# Fitting a helical minibinder to a DUF427 protein

How can one small binder satisfy both an oily patch and a stretch of acidic surface? That was the problem posed by this site on a DUF427 domain-containing protein from Polyporales. Aromatic side chains on a target helix offered nonpolar surface to cover, while nearby loops and strands presented carboxylates and backbone groups, which need new partners once water is displaced. All structures and outcomes described here were computed from models of the interface, and none was measured.

The target sequence was: MTVGINQHSAPDAVAFFWHNIMVKVSLSGTVLADSDDTITVEGNHYFPPDAVNAAALTPSTTHTTCPYKGVASYYNATLNGKTVVNDVAWYYPEPKEAANAIGGYVAFYKSKVDIDE

The starting binder, 74 residues long, was: MSARERRLRAMAEYIRRRFGRLVEQVLAVFRYYAPRARTDPIAREEYREALRQAGKKYRSIMRSLRALIEEAAQ

Modelled complex:
């Protein structure tokens, strides 16, 4: 237990209990995703859908195909009603079997966003 | 049930849930990479990185477990 007890409440051990190592994605100060429950595949953090800021992402018409994961669908980043970055993120709505665990999970292009891990 | 007992139970349930997700993550990474990791050096290094990320989560969960033990000892 540390002396860094905060001032009006619980011991440090309890405060530390809920602290998780998070991966956070942001764009221009807006958080696009934030989770401690990502899966890393091919160097990309895949976020569970419930950790994604759906209000900031809108469907793109872009699709690509991975031989191991299947067909990727894409999102654009939409802030304040305006698309600000095309094809900022992708996901596999119907993954191939080897990638079933990331089905519907969302990954972001590192070159188009800020990722803090 | 007392407020303290409810809190300890919630803490324990949180830890159980996090370990369950960690196991699922490790299995997902294994299933994705196992077909290729023995013969493809790129896939092997990507697999190692995915396991390092799981290791970070393991250490975080272990810190939470220590905090639960300390809380229960009070």
């Amino acid at each position: 237990m540390t002396v860094g007890i905060n001032q009006h409440s619980a011991p440090d051990a309890v405060a530390f209990f809920w602290h998780n190592i998070m991966v956070k994605v942001s764009l221009s100060g807006t958080v696009l995703a934030d989770s401690d429950d990502t899966i890393t595949v091919e160097g990309n953090h895949y976020f569970p859908p419930d950790a994604v800021n759906a209000a900031a992402l809108t469907p793109s018409t872009t699709h690509t195909t991975c031989p191991y994961k299947g067909v990727a669908s894409y999102y654009n980043a939409t802030l304040n009603g305006k698309t600000v970055v095309n094809d900022v993120a992708w996901y596999y709505p119907e993954p191939k079997e080897a990638a079933n665990a990331i089905g519907g999970y969302v990954a972001f292009y590192k070159s188009k966003v800020d990722i803090d891990e | 049930m007392s407020a303290r007992e409810r809190r300890l139970r919630a803490m324990a349930e949180y830890i159980r849930r996090r370990f369950g997700r960690l196991v699922e993550q490790v299995l997902a990474v294994f299933r994705y990479y196992a077909p290729r990791a023995r013969t493809d050096p790129i896939a092997r290094e990507e697999y190692r990185e995915a396991l390092r990320q799981a290791g970070k989560k393991y250490r975080s969960i272990m810190r939470s477990l220590r905090a639960l033990i300390e809380e229960a000892a009070q």

In the starting model, the binder's first helix laid Met11, Tyr14 and Ile15 against target Phe17. Its Arg18 and Arg21 formed salt bridges with target Asp36 and Asp37, and its Tyr32 nestled among target Val41, Glu42, Tyr68 and Lys69. The second helix ran back from target Glu42, past Thr40 and Ile21, to Phe17. Each mutant was compared with its parent, the best design up to that point.

## Gln11, Arg14 and Glu67

Glutamine in place of Met11, arginine in place of Tyr14 and glutamate in place of Ala67 were together disfavored by the calculation. All three original residues had rested against target Phe17, and the mutant could not be placed reliably. Surrounding an aromatic ring with strongly polar groups probably cost hydrophobic packing. The starting design remained the parent.

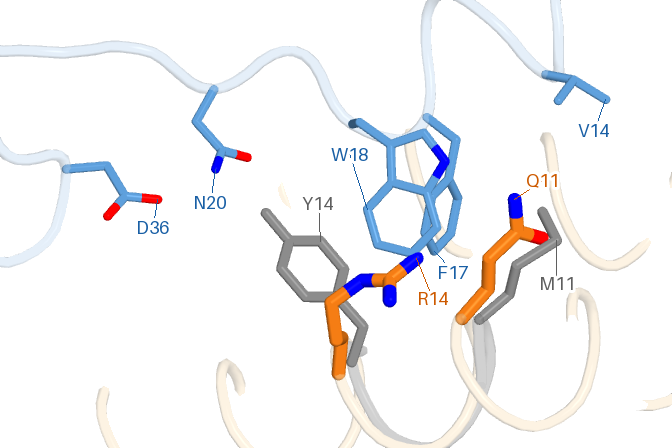
Binder Arg14 and Gln11 are overlaid on the parent's pose near target Phe17 and Trp18, with old side chains gray, new ones orange and target residues blue. Here and below, any dashes link polar atoms that lie close in one sampled model; the text follows the consensus of the predictions, so the two can differ.

## Arg50 and Pro74

The calculation strongly disfavored arginine in place of Ala50 with proline in place of Gln74. Ala50, on the second helix, had grazed target Thr40, and the terminal Gln74 had brushed target Pro11. Arginine may have been too bulky there, but without a dependable model neither change could be singled out.

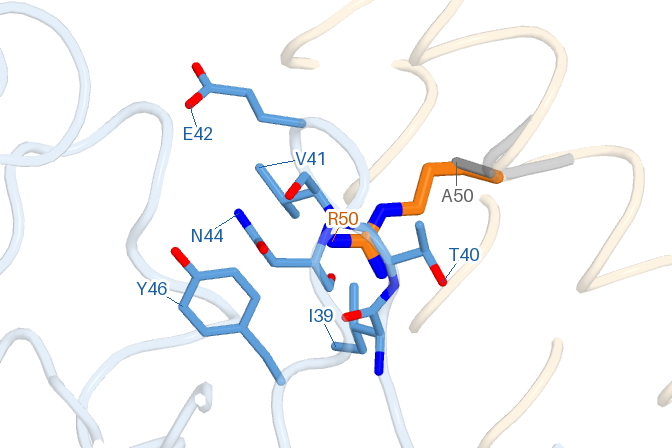
Binder Arg50 is overlaid on the parent's pose near target Thr40, Val41 and Glu42.

## Asn31, Lys46 and His53

Asparagine in place of Arg31, lysine in place of Glu46 and histidine in place of Gln53 made a heavily disfavored mutant. In the parent, Arg31 had hardly reached target Ala98, Glu46 had faced the like charge of target Glu42, and Gln53 had leaned on target Thr40. Lysine could in principle complement that acid, but no convincing complex emerged to explain the result.

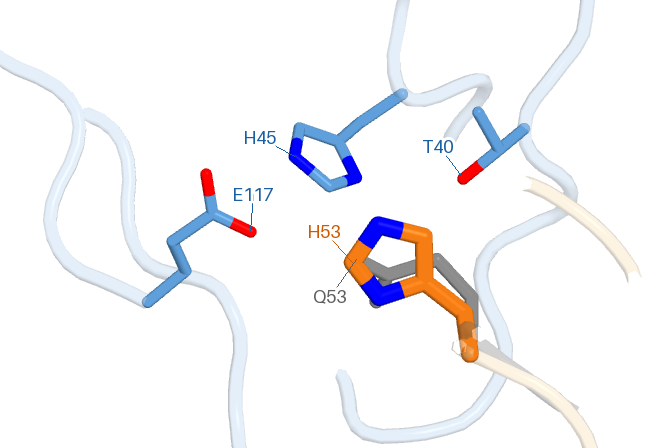
Binder His53 is superimposed on the parent's pose beside target Thr40 and His45.

## Ser14, Phe29 and Ile33

Serine in place of Tyr14, phenylalanine in place of Val29 and isoleucine in place of Tyr33 were sharply disfavored as a set. Along the first helix, Tyr14 had covered target Phe17 and Trp18, Val29 had skimmed target Ile39 and Thr40, and Tyr33 had hydrogen-bonded to the backbone of target Glu42. The mutant's position was uncertain, but serine offers little packing surface, and an isoleucine side chain cannot make that bond.

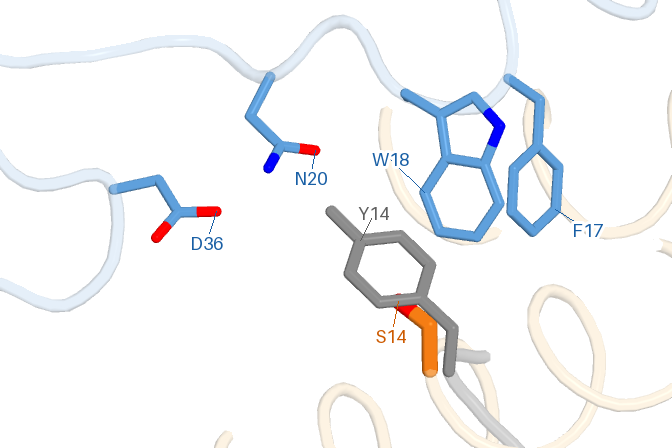
Binder Ser14 is laid onto the parent's pose near target Phe17, Trp18 and Asn20.

## Phe14 and Gln46

Phenylalanine in place of Tyr14 with glutamine in place of Glu46 was favored by the calculation. Phe14 gave up a hydrogen bond to target Asn20 but packed against that residue, along with target Phe17 and Trp18. Gln46 still touched target Glu42, now without a like charge. Less repulsion with preserved aromatic packing was a plausible explanation, although the changes were not tested separately. Both passed into the new parent.

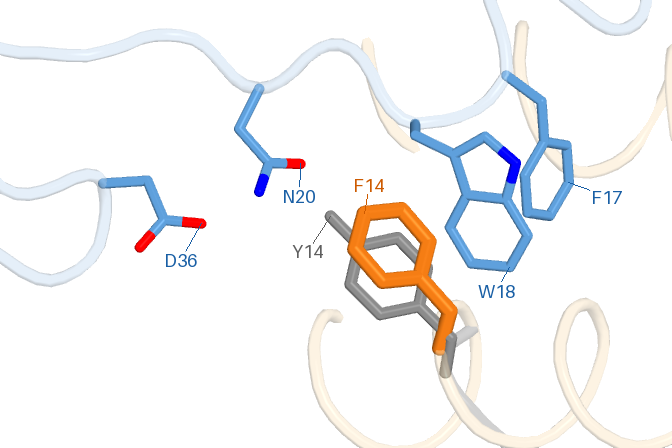
Phenylalanine in place of binder Tyr14 is shown with target Phe17, Trp18 and Asn20.

## Arg56

Arginine in place of Lys56 was disfavored. Either side chain, projecting from the second helix, made only glancing contact with target Ile21, and binder Gln53 gained a hydrogen bond to target Thr40. These contacts did not explain the decline, and the parent kept its lysine.

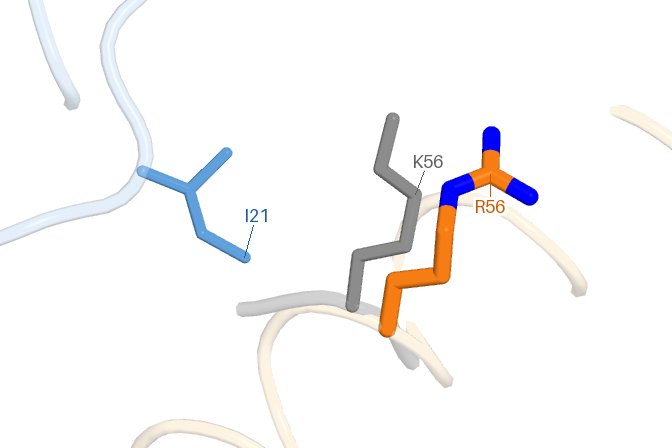
Arginine in place of binder Lys56 is shown with target Ile21.

## Arg11, Arg14 and Asp64

Arginine in place of both Met11 and Phe14, with aspartate in place of Ser64, was strongly disfavored. Met11 and Phe14 had covered target Phe17 and Trp18, while Ser64 had hydrogen-bonded to the backbone of that same Phe17. No trustworthy arrangement was found for the mutant. Again, charged groups seemed a poor match for the aromatic patch.

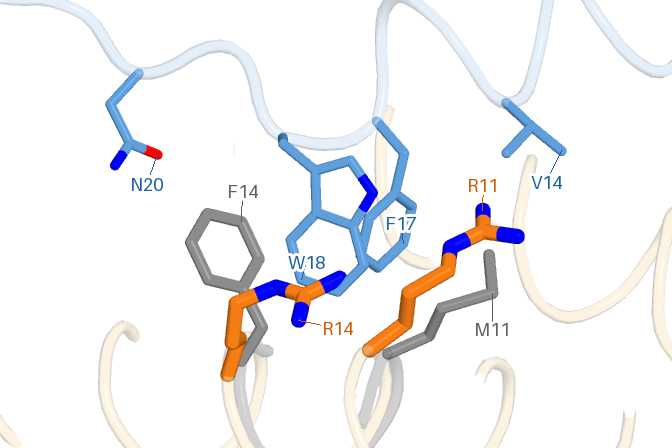
Binder Arg11 and Arg14 are overlaid on the parent's pose near target Val14, Phe17 and Trp18.

## Tyr60

With tyrosine in place of Ser60, the design was disfavored by a wide margin. The serine, on the second helix, had touched only target Ile21, whereas the ring also reached target Phe17 and Asn20. However, the binder shifted: its Met11 left target Phe17 and Trp18 for target Pro11, and its Ile15 also lost Phe17. The local gain apparently cost too much packing along the first helix.

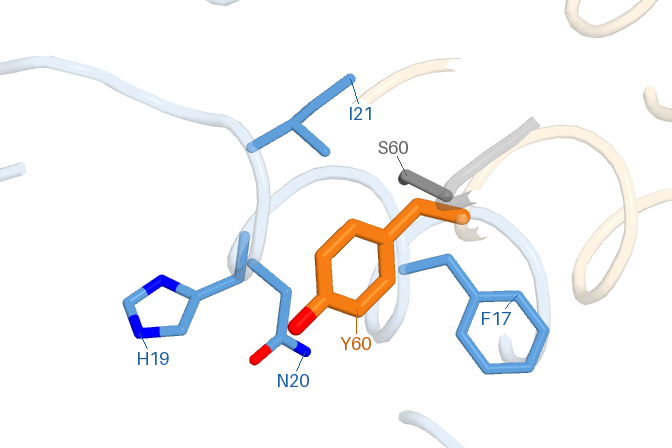
Tyrosine in place of binder Ser60 is shown with target Phe17, Asn20 and Ile21.

## Trp63

The calculation heavily disfavored tryptophan in place of Arg63. This second-helix arginine had made no consistent contact with the target, and the mutant could not be positioned with confidence, so the contacts offered no explanation. A large indole may have disturbed the fit nearby.

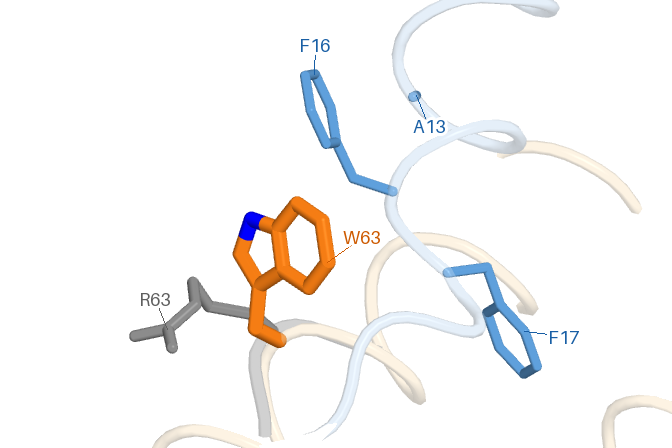
Binder Trp63 is laid onto the parent's pose near target Ala13, Phe16 and Phe17.

## Trp21, Arg25 and Thr50

Tryptophan in place of Arg21, arginine in place of Gln25 and threonine in place of Ala50 were greatly disfavored together. Arg21 had formed salt bridges with target Asp36 and Asp37, while Gln25 and Ala50 had rested on target Ile39 and Thr40, respectively. The new complex was unresolved. Losing the salt bridges was one likely cost, and crowding against the target strand was another possibility.

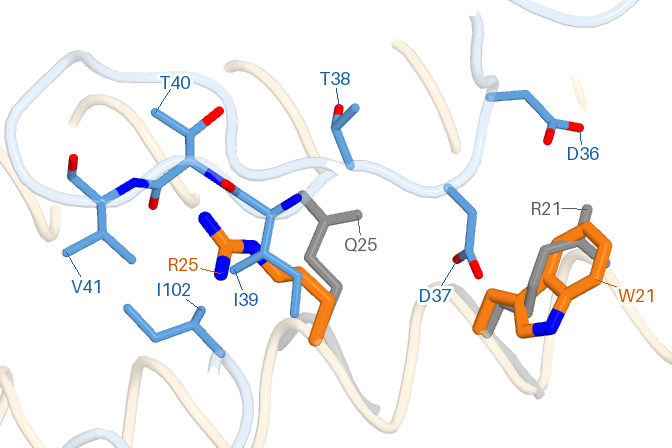
Binder Trp21 and Arg25 are superimposed on the parent's pose near target Asp36, Asp37 and Ile39.

## Arg56, Tyr60 and Met64

Arginine in place of Lys56, tyrosine in place of Ser60 and methionine in place of Ser64 were favored in combination, and this mutant became the parent. Arg56 had no lasting target contact, while Tyr60 again spanned target Phe17, Asn20 and Ile21. Met64 traded serine's hydrogen bond for broader packing on target Val14, Phe17 and Trp18. As the binder shifted, its Met11 moved to target Ala10 and Pro11, and its Phe14 left target Phe17 for Val14.

Two of these changes had each been disfavored alone in the same parent. Methionine may have compensated by covering the aromatic surface that the first helix vacated, but it was never tested alone, so the gain belonged to the combination.

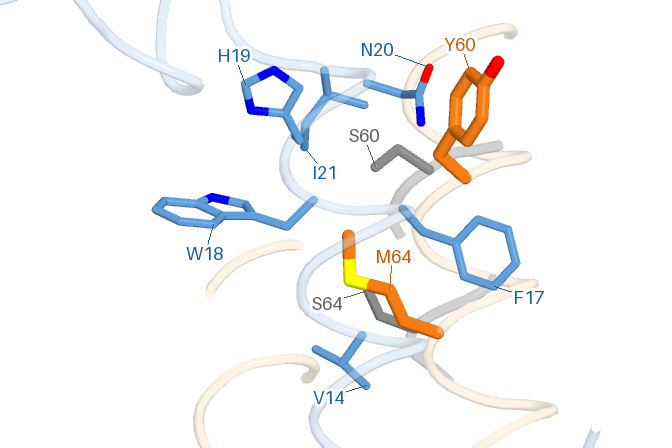
The new binder Met64 and Tyr60 are shown with target Val14, Phe17, Trp18 and Ile21.

## Glu32

Glutamate in place of Tyr32 was severely disfavored. The tyrosine had packed among target Val41, Glu42, Tyr68, Lys69, Ala98 and Ala99, and had hydrogen-bonded to Glu42. The mutant had no reliable placement. Glutamate presumably both underfilled this pocket and brought a negative charge up to the target's acid.

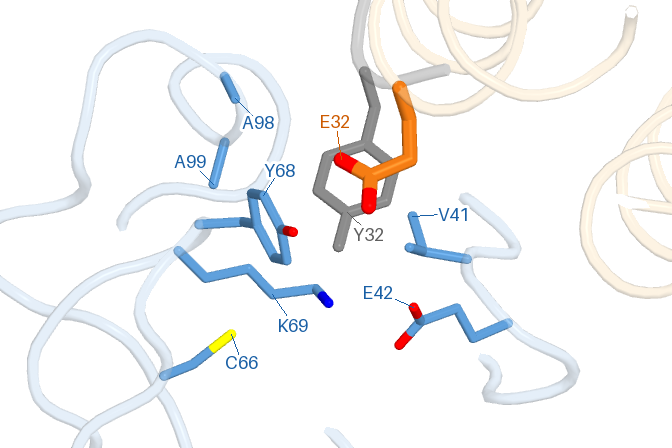
Glutamate in place of binder Tyr32 is shown with target Glu42, Tyr68 and Lys69.

## Met36 and Asn53

The pairing of methionine in place of Arg36 with asparagine in place of Gln53 was disfavored. Met36 preserved contact with target Tyr68. Asn53 kept a hydrogen bond to target Thr40 but no longer packed against it. The shorter reach at 53 or the lost charge at 36 may have outweighed gains elsewhere, including a salt bridge from binder Arg21 to target Asp37.

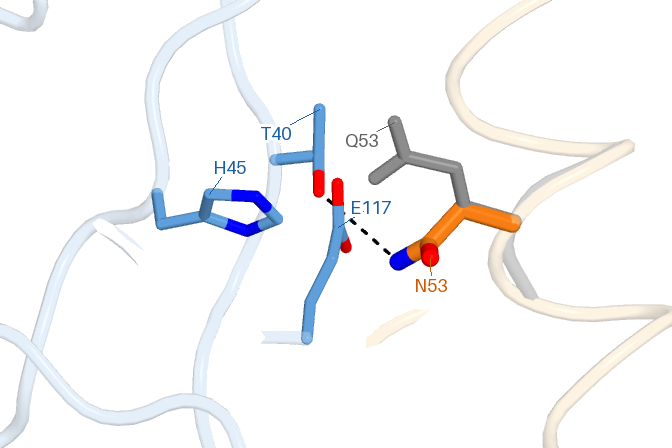
Asparagine in place of binder Gln53 is shown with target Thr40 and His45.

## Tyr25 and Thr36

Tyrosine in place of Gln25 with threonine in place of Arg36 proved strongly disfavored. Gln25 had hydrogen-bonded to target Asp37 and touched target Ile39, and Arg36 had lain against target Tyr68. With no credible model of the mutant, a ring too large at 25 or a side chain too short at 36 remained conjecture.

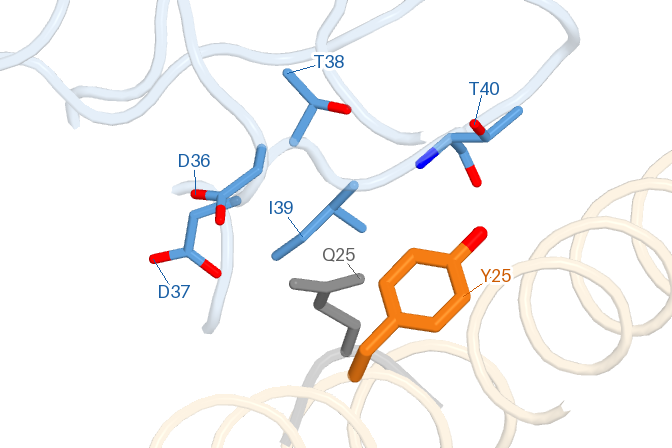
Binder Tyr25 is overlaid on the parent's pose near target Asp37 and Ile39.

## Gln36, Glu46 and Tyr63

A mutant with glutamine in place of Arg36, glutamate in place of Gln46 and tyrosine in place of Arg63 was sharply disfavored. The replaced residues had contacted target Tyr68, Glu42 and Phe17, respectively, and the new geometry was uncertain. Restoring the acid at 46 may have revived repulsion with target Glu42, though either lost arginine could also have mattered.

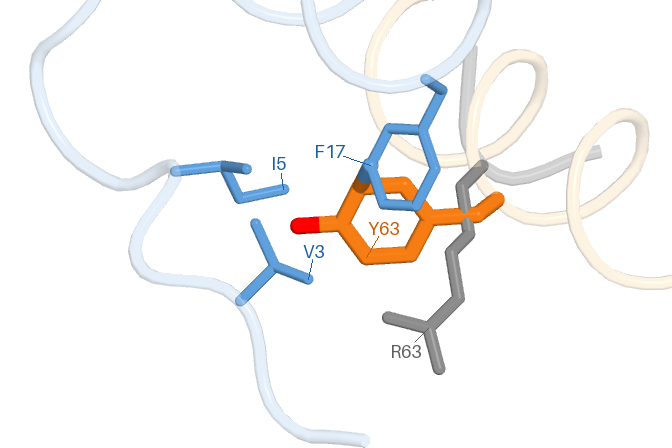
Tyrosine in place of binder Arg63 is shown with target Val3, Ile5 and Phe17.

## Lys36

Lysine in place of Arg36 was heavily disfavored by the calculation. It retained both the positive charge and the contact with target Tyr68, and binder Ile61 even gained contact with target Ile21. The contacts thus left the large loss unexplained. Perhaps arginine's flat guanidinium group suited the target's ring better than a compact amine did.

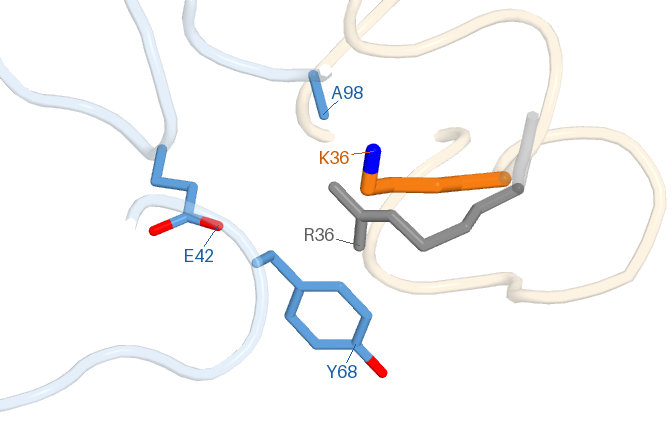
Lysine in place of binder Arg36 is shown with target Glu42, Tyr68 and Ala98.

## His33

Histidine in place of Tyr33 was favored and was carried forward. The smaller ring kept the hydrogen bond to the backbone of target Glu42 and added packing on target Val41. The binder shifted, and its Arg18 gained a hydrogen bond to the backbone of target Asp36 and a salt bridge with target Asp37. Meanwhile, binder Met11 lost target Ala10 and Pro11, and binder Phe14 lost target Val14. A closer fit along the acidic stretch seemed to outweigh those losses.

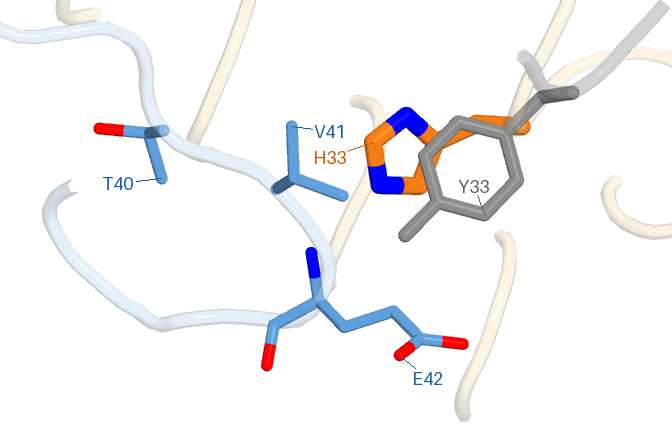
Histidine in place of binder Tyr33 is shown with target Thr40, Val41 and Glu42.

## The resulting design and the target's preferences

That last mutant was the best overall, strongly favored over the start. It carried the new residues Phe14, His33, Gln46, Arg56, Tyr60 and Met64.

Its sequence was: MSARERRLRAMAEFIRRRFGRLVEQVLAVFRYHAPRARTDPIAREQYREALRQAGRKYRYIMRMLRALIEEAAQ

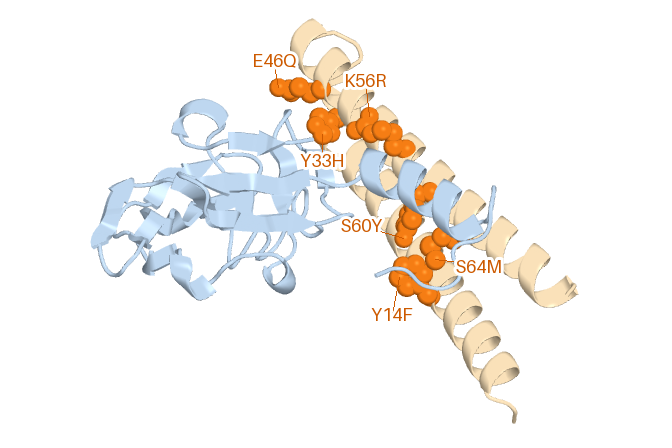
The whole final complex is shown with the target pale blue, the binder pale orange and side chains that differ from the start as orange spheres.

At the target's aromatic patch, the predictions favored nonpolar cover. In the final model this came from the second helix: binder Tyr60 spread over target Val14, Phe17, Trp18 and Ile21, Met64 touched target Val14, and Ala67 met target Ala10. Binder Arg59 and Arg63 also lay against target Phe17, so charged residues were not wholly excluded. Tyr60 was favored only in company with Met64 and Arg56, the latter finally hydrogen-bonding to the backbone of target Asn20.

Along the acidic stretch, the favored design paired binder Arg18, Arg21 and Lys57 with target Asp37, and Arg18 also with Asp36. Glutamines at binder positions 25 and 53 supplied hydrogen bonds, while the small Ala50 sat against target Thr40. Around target Glu42 and Tyr68, the predictions favored a binder with tyrosine at 32, a compact hydrogen-bonding ring at 33, arginine rather than lysine at 36, and a neutral amide at 46.

The calculation argued against an acid at binder position 32 and tryptophan at 63. Less directly, because those changes came in groups, it argued against charges at 11, 14, 64 and 67, added bulk at 25 and 50, and the loss of Arg21. Above all, the predictions favored side chains that fitted together, since a new contact on one helix could displace several on the other.